Interviewer: The target is an ABM domain-containing protein, possibly just one domain of it: MKYIFEIPIKEGYTAEDYAEAWLRASELIQRAPGACGTELHRMIGDPDRLIAIAQWENKASRDAMELQHNPDVAEIVRSAAAFCEIRPIGEFEDPERVVNPSTGH

The starting design is a 92-residue minibinder: GVLELYEKLKKLLEEMKKQIPGSKEEQQKLLNEFERVMDEFEEEINKEAQKVLEGEESEENDKRKELVQFGRYQQVVLWGAYGDIERAMRNN

Backbone model:
Amino acid sequence: MKYIFEIPIKEGYTAEDYAEAWLRASELIQRAPGACGTELHRMIGDPDRLIAIAQWENKASRDAMELQHNPDVAEIVRSAAAFCEIRPIGEFEDPERVVNPSTGH
Amino acid sequence: GVLELYEKLKKLLEEMKKQIPGSKEEQQKLLNEFERVMDEFEEEINKEAQKVLEGEESEENDKRKELVQFGRYQQVVLWGAYGDIERAMRNN
Repeated sequence: MKYIFEIPIKEGYTAEDYAEAWLRASELIQRAPGACGTELHRMIGDPDRLIAIAQWENKASRDAMELQHNPDVAEIVRSAAAFCEIRPIGEFEDPERVVNPSTGH
Repeated sequence: GVLELYEKLKKLLEEMKKQIPGSKEEQQKLLNEFERVMDEFEEEINKEAQKVLEGEESEENDKRKELVQFGRYQQVVLWGAYGDIERAMRNN
């Protein structure tokens, strides 16, 4: 499953300010059972708008992580709230259909 | 509970906004109270989360899980609003 959220950066801060906090929090979160990696993307044409795409084995694994209390993650999230908003886009199943580029052969 | 503390925090944010402009003493008192109630909010969310982890799968536990997820998200929103207000108070 994929969890996707949008991160608008607040005026007076930068995507780099958030990315540093995001890395620290993600390194801790990715230790949870079922974590399958996470990535942060900057919007082309808007340097103050990011998305994060986290991958989990299943929804139950991500829900279990969210039920656990990690005070280090909580503090990072508290401090990061000063530079950005977090807007969940949603939770998505694994790809239902995939199309790849054709090869010459 | 979680929802009662959420409503209390929303009211505190409104009271804090009324102190812009305001005295530093009154502003700091409200900031400290908000932080204290946010600690209580986190503690209540964690208690509900523990009940989900200890309980069997059920409709009641599904609703409790949703309440925890709501609370976790609202912590982010409330800390963001706190930061905006605190910054506005400094520029008072």

How does it sit?

Designer: Every structure and binding effect here comes from prediction, with no laboratory measurement behind it. The binder engages through its second and third helices. Its A49, V52, L53 and V68 surround target L67, while its K65, Q69 and R72 meet target D63 and E66. Further along, it reaches target H69, R78, K10, and the strand carrying I86 and P88.

Interviewer: Take Q69Y with D84Y. In helix 3, Q69 hydrogen-bonds to target D63 and E66, and D84 forms a salt bridge with target K10.

Designer: The pair is predicted to weaken binding greatly. Y69 lies against both acids but bonds only to D63, and Y84 hardly reaches K10. Removing the charge opposite that lysine is a plausible cost.

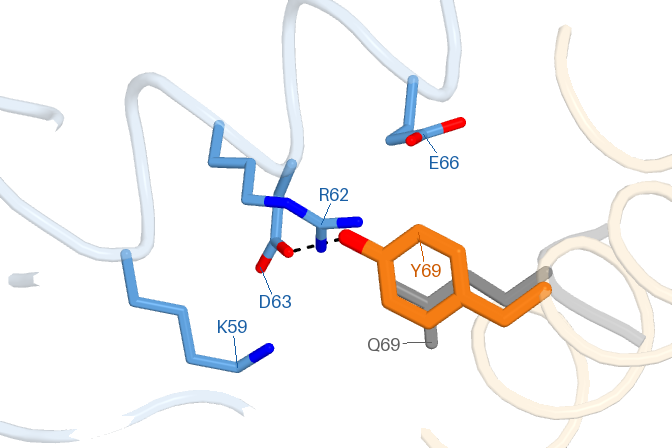
Q69Y near target K59, R62, D63 and E66, with the old side chain gray, the new one orange and target residues blue. Only one of the repeated predictions is pictured each time, with dashes for its possible hydrogen bonds; the text follows the consensus of the predictions, so the two can differ.

Interviewer: What about E35D, N46Q and Y73E? E35 pairs with target R78, N46 hydrogen-bonds to target H69, and Y73 rests on target P88 while bonding to the I86 backbone.

Designer: That variant is far inferior by the score. D35 keeps the salt bridge, but Q46 loses its hydrogen bond and E73 finds no steady partner. Glutamate probably cannot replace a ring lying against proline.

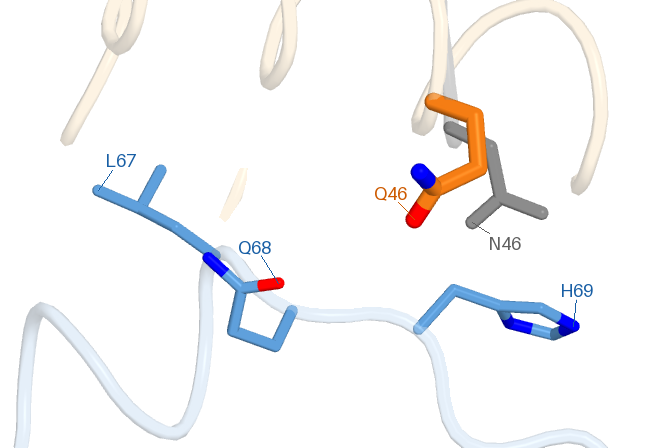
N46Q beside target L67, Q68 and H69.

Interviewer: And V52L, V68L and W79D? Both valines touch target L67, and W79 lies along target R78.

Designer: Predicted binding weakens sharply, and no reliable pose emerges. Longer side chains might crowd L67, and aspartate lacks tryptophan's broad face, but the swaps cannot be separated.

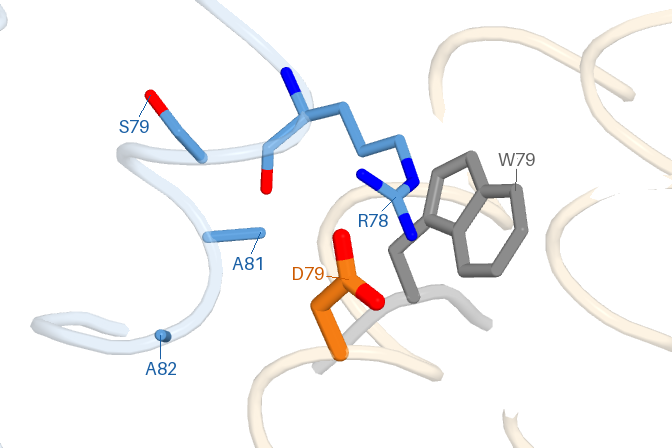
W79D near target R78, S79, A81 and A82.

Interviewer: K47R and E48V change helix 2 residues with no steady target contact, while Q69K replaces the glutamine bonded to target D63 and E66.

Designer: The score stays about level, so none is kept. K69 forms salt bridges with target D63 and E91, but approaches the positive target K59, and binder K65 loses its hold on D63. Gains and losses may cancel.

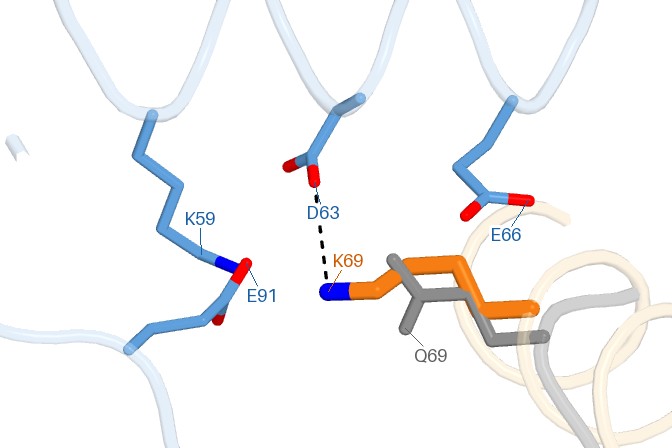
Q69K among target K59, D63, E66 and E91.

Interviewer: How about V52F and W79Y, at the contacts with target L67 and R78 respectively?

Designer: A large weakening of binding is predicted. F52 still touches L67, and Y79 adds a hydrogen bond to R78. However, binder L53 leaves L67 and Y73 loses its backbone bond. Phenylalanine may be displacing its neighbor.

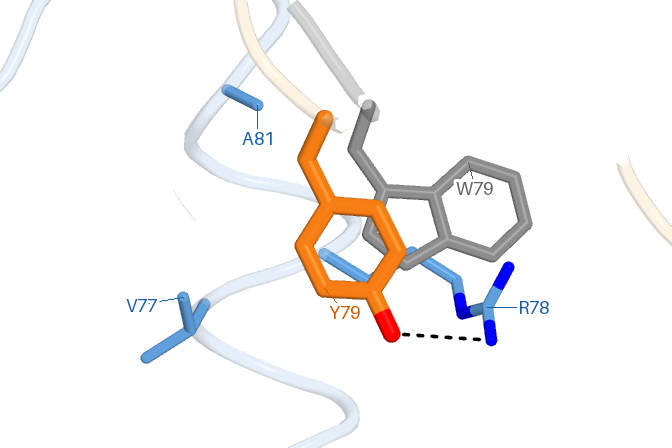
W79Y beside target V77, R78 and A81.

Interviewer: L53N and Q69V replace a leucine against target L67 and the glutamine at the target's acidic pair.

Designer: By the score this is much inferior, with no trustworthy pose. The swaps put a polar group beside a greasy residue and a greasy group beside acids, and either mismatch could matter.

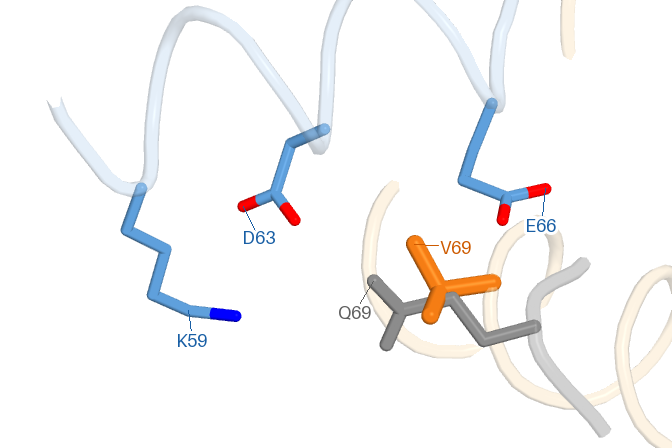
Q69V near target K59, D63 and E66.

Interviewer: Consider K65H, Y73Q and V76L in helix 3. K65 pairs with target D63, Y73 meets target I86 and P88, and V76 touches I86.

Designer: These are predicted to weaken binding. H65 touches D63 and L67 without a salt bridge, and L76 stays on I86. Q73 retains P88 but drops the backbone bond, and Q69 loses its bond to target E66. Those missing hydrogen bonds may contribute.

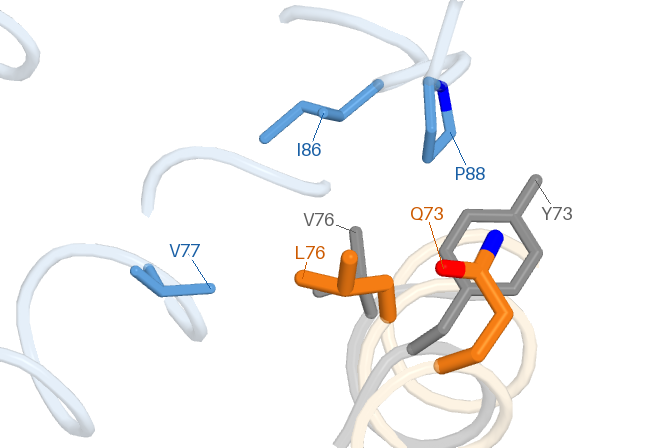
V76L and Y73Q against target V77, I86 and P88.

Interviewer: What of E42F with Y73K? E42 rests against target H69, and Y73 against the target strand.

Designer: The result is far inferior by the score, and its placement is uncertain. All three replacements of Y73 accompany losses, suggesting the tyrosine matters, though none comes alone.

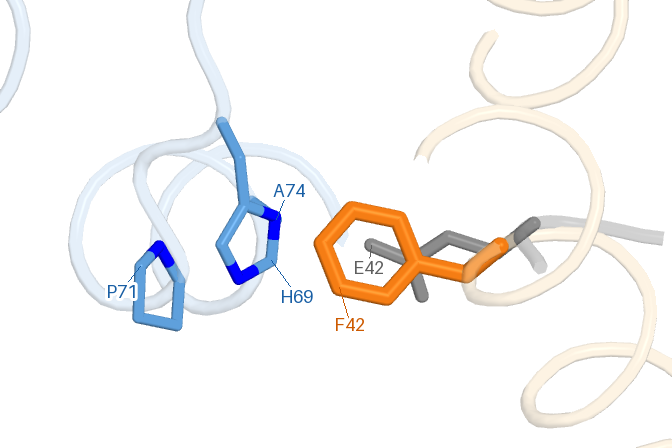
E42F near target H69, P71 and A74.

Interviewer: N46H, L53F and K65R alter the contacts with target H69, L67 and D63, respectively.

Designer: Together they are predicted to weaken binding severely. There is no dependable pose to inspect, but each side chain grows, so crowding is one possibility.

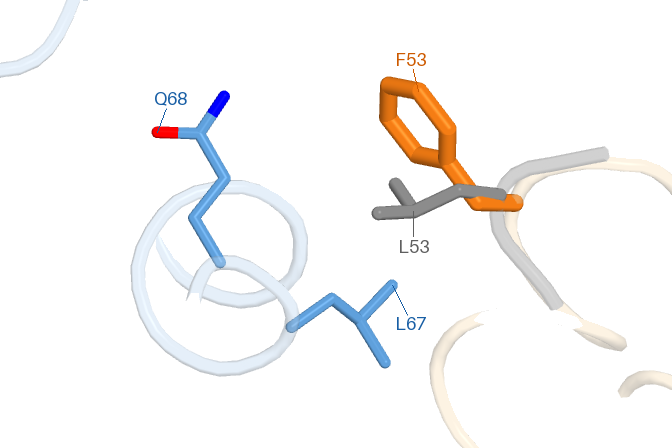
L53F beside target L67 and Q68.

Interviewer: And L53T with R87L? L53 touches target L67, while binder R87, in helix 3, only grazes target Y13 and A82.

Designer: It is inferior by the score. T53 scarcely reaches L67, L87 has no steady contact, and K65 loses its salt bridge. Threonine is probably too short to cover L67.

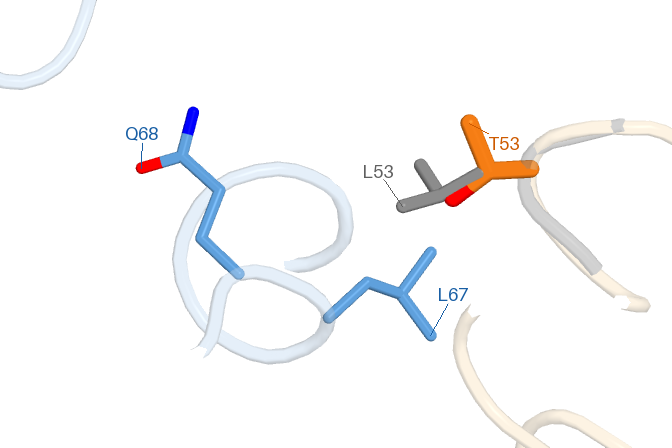
L53T beside target L67 and Q68.

Interviewer: Take K65L and Y82R. K65 has the salt bridge to target D63, and binder Y82 has no steady contact.

Designer: This pair is predicted to strengthen binding, and both swaps enter the working design. L65 lies against target D63 and L67, and binder R72 gains a bond to the L67 backbone. R82 makes no steady contact. Extra nonpolar cover for L67 may outweigh the lost salt bridge, though neither swap is isolated.

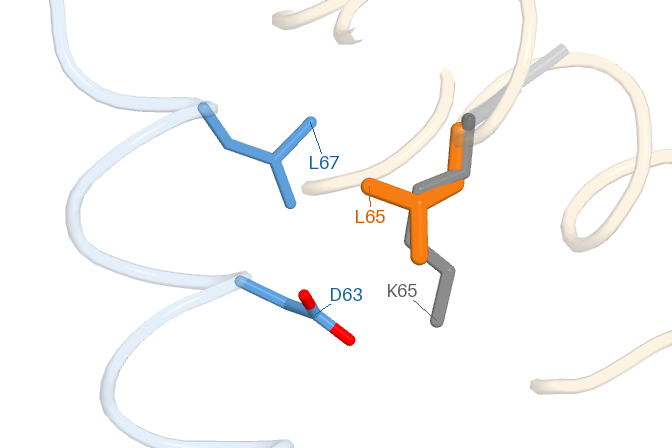
K65L against target D63 and L67.

Interviewer: What about L53E with R87L? L53 still touches target L67, and binder R87 now rests on target Y13 and bonds to the target's A82 backbone.

Designer: Against the new working design, it is inferior by the score. E53 keeps touching L67 and hydrogen-bonds to target Q68, but L87 loses both of arginine's contacts. That loss, or a charge beside L67, could explain it.

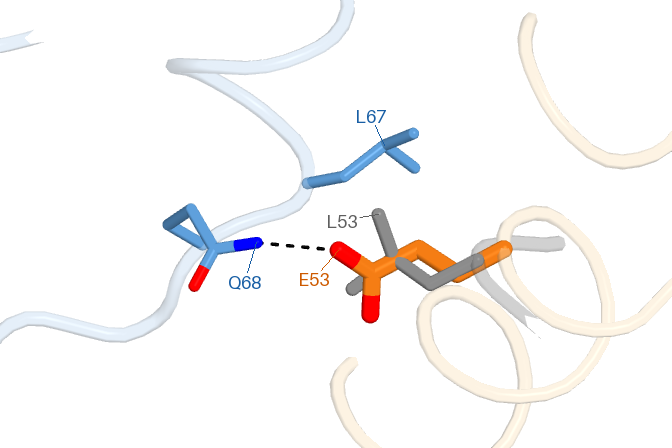
L53E beside target L67 and Q68.

Interviewer: E42R and L53I change the residues resting on target H69 and L67.

Designer: Binding is predicted to weaken. Both new side chains keep the same partners, so the contacts do not explain why.

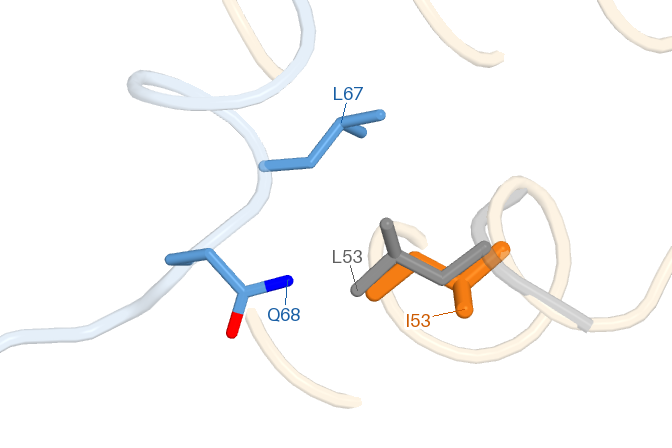
L53I beside target L67 and Q68.

Interviewer: And L53F with R87E, replacing the leucine on target L67 and the arginine on target Y13 and A82?

Designer: The score puts it far below the working design. Neither new residue holds a steady contact. The ring apparently fails to fit where leucine does, and glutamate cannot donate arginine's hydrogen bond.

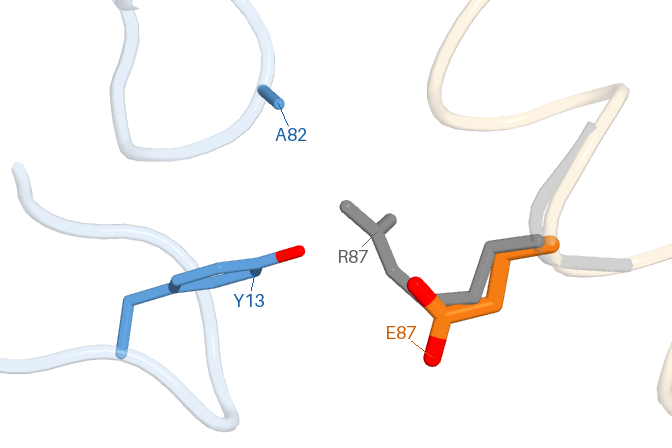
R87E near target Y13 and A82.

Interviewer: Consider N32D, Q69K and G83A. Binder N32 and G83 have no steady contacts, and Q69 still bonds to target D63 and E66.

Designer: The variant is superior by the score, and all three swaps are carried forward. K69 bridges to target D63 and E91 and lies against E66, despite the positive K59 and R62 nearby. A83 touches target A82, while D32 has no steady partner. Q69K was part of a neutral variant earlier; with leucine at 65, it may no longer compete with another lysine for D63. The alanine could also help, through packing or by steadying the helix.

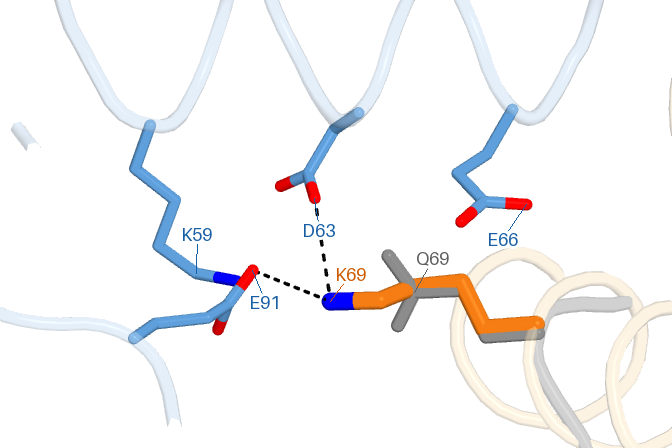
Q69K among target K59, D63, E66 and E91.

Interviewer: What about A49Y, W79N and R87E? A49 touches target L67, W79 covers target R78, and binder R87 now just brushes target E11 and Y13.

Designer: They are predicted to weaken binding drastically, leaving no credible pose. Tyrosine may overfill alanine's space, and asparagine offers R78 much less surface.

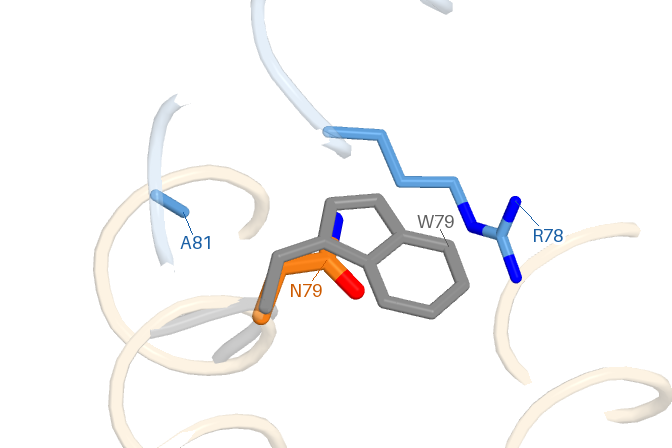
W79N near target R78 and A81, with the variant overlaid on the earlier design's pose.

Interviewer: E48V sits in helix 2 and E57P in the following loop. Neither glutamate steadily touches the target.

Designer: Predicted binding is essentially unchanged. The replacements make no steady contact either, and neither is adopted.

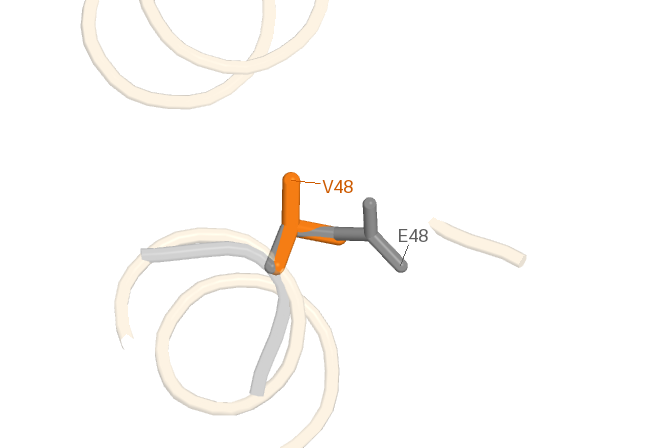
E48V, with no target residue close enough to draw.

Interviewer: And Y6K, E48V and M89F, one in each helix, all at positions without steady target contact?

Designer: They roughly tie with the working design, which stays. The new residues also lack partners, probably explaining the indifference.

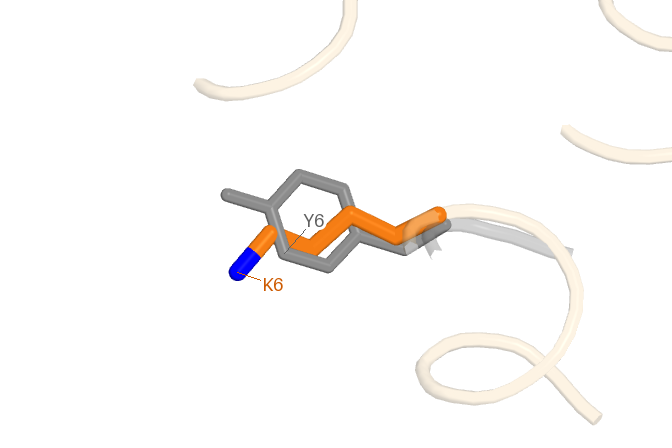
Y6K, with no target residue within drawing range.

Interviewer: How about I45V in helix 2, with D62E and K63R in helix 3? None of those binder residues has a steady contact.

Designer: The score hardly moves, and they are left out. These conservative swaps add no contacts, and binder E42 slips off target H69 without apparent cost.

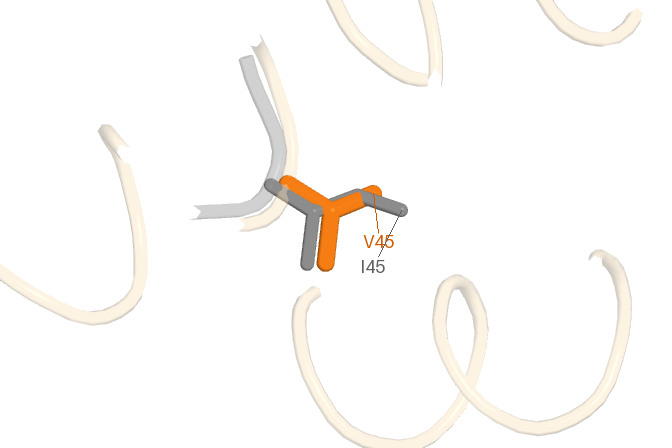
I45V, with no target residue near enough to show.

Interviewer: Which design comes out best overall?

Designer: The one carrying N32D, K65L, Q69K, Y82R and G83A. It is far superior to the start by the score, with a confidently predicted interface, although its R82 sits near the like-charged target R78.

Its sequence is: GVLELYEKLKKLLEEMKKQIPGSKEEQQKLLDEFERVMDEFEEEINKEAQKVLEGEESEENDKRLELVKFGRYQQVVLWGARADIERAMRNN

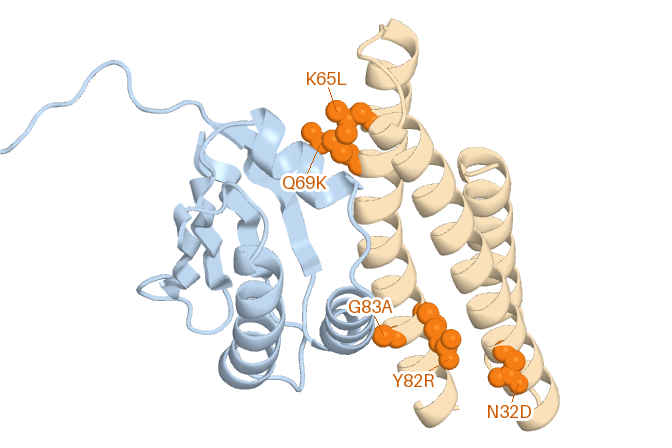
The final complex, with the target pale blue, the binder pale orange and side chains that differ from the start as orange spheres.

Interviewer: So what does this target want from a binder?

Designer: The predictions favor closely fitted nonpolar side chains around target L67: alanine at 49, valines at 52 and 68, and leucines at 53 and 65. Beside that cluster, they favor K69 reaching target D63 and E91, in the company of L65, with R72 bonding to the backbone of target residues 66 to 68.

The best design also keeps two aromatics, Y73 on target I86 and P88 and W79 along target R78. Small nonpolar V76 and A83 fill in against target V77, I86 and A82. Acids at 35 and 84 pair with target R78 and K10, N46 hydrogen-bonds to target H69, and G80 offers its backbone to K10.

Since the swaps come in groups, individual roles remain inferences. Still, the predictions argue against bulky rings at 49, 52 and 53, polar residues at 53, and replacing Y73, W79 or binder R87. Variants that change only positions away from the interface make little predicted difference.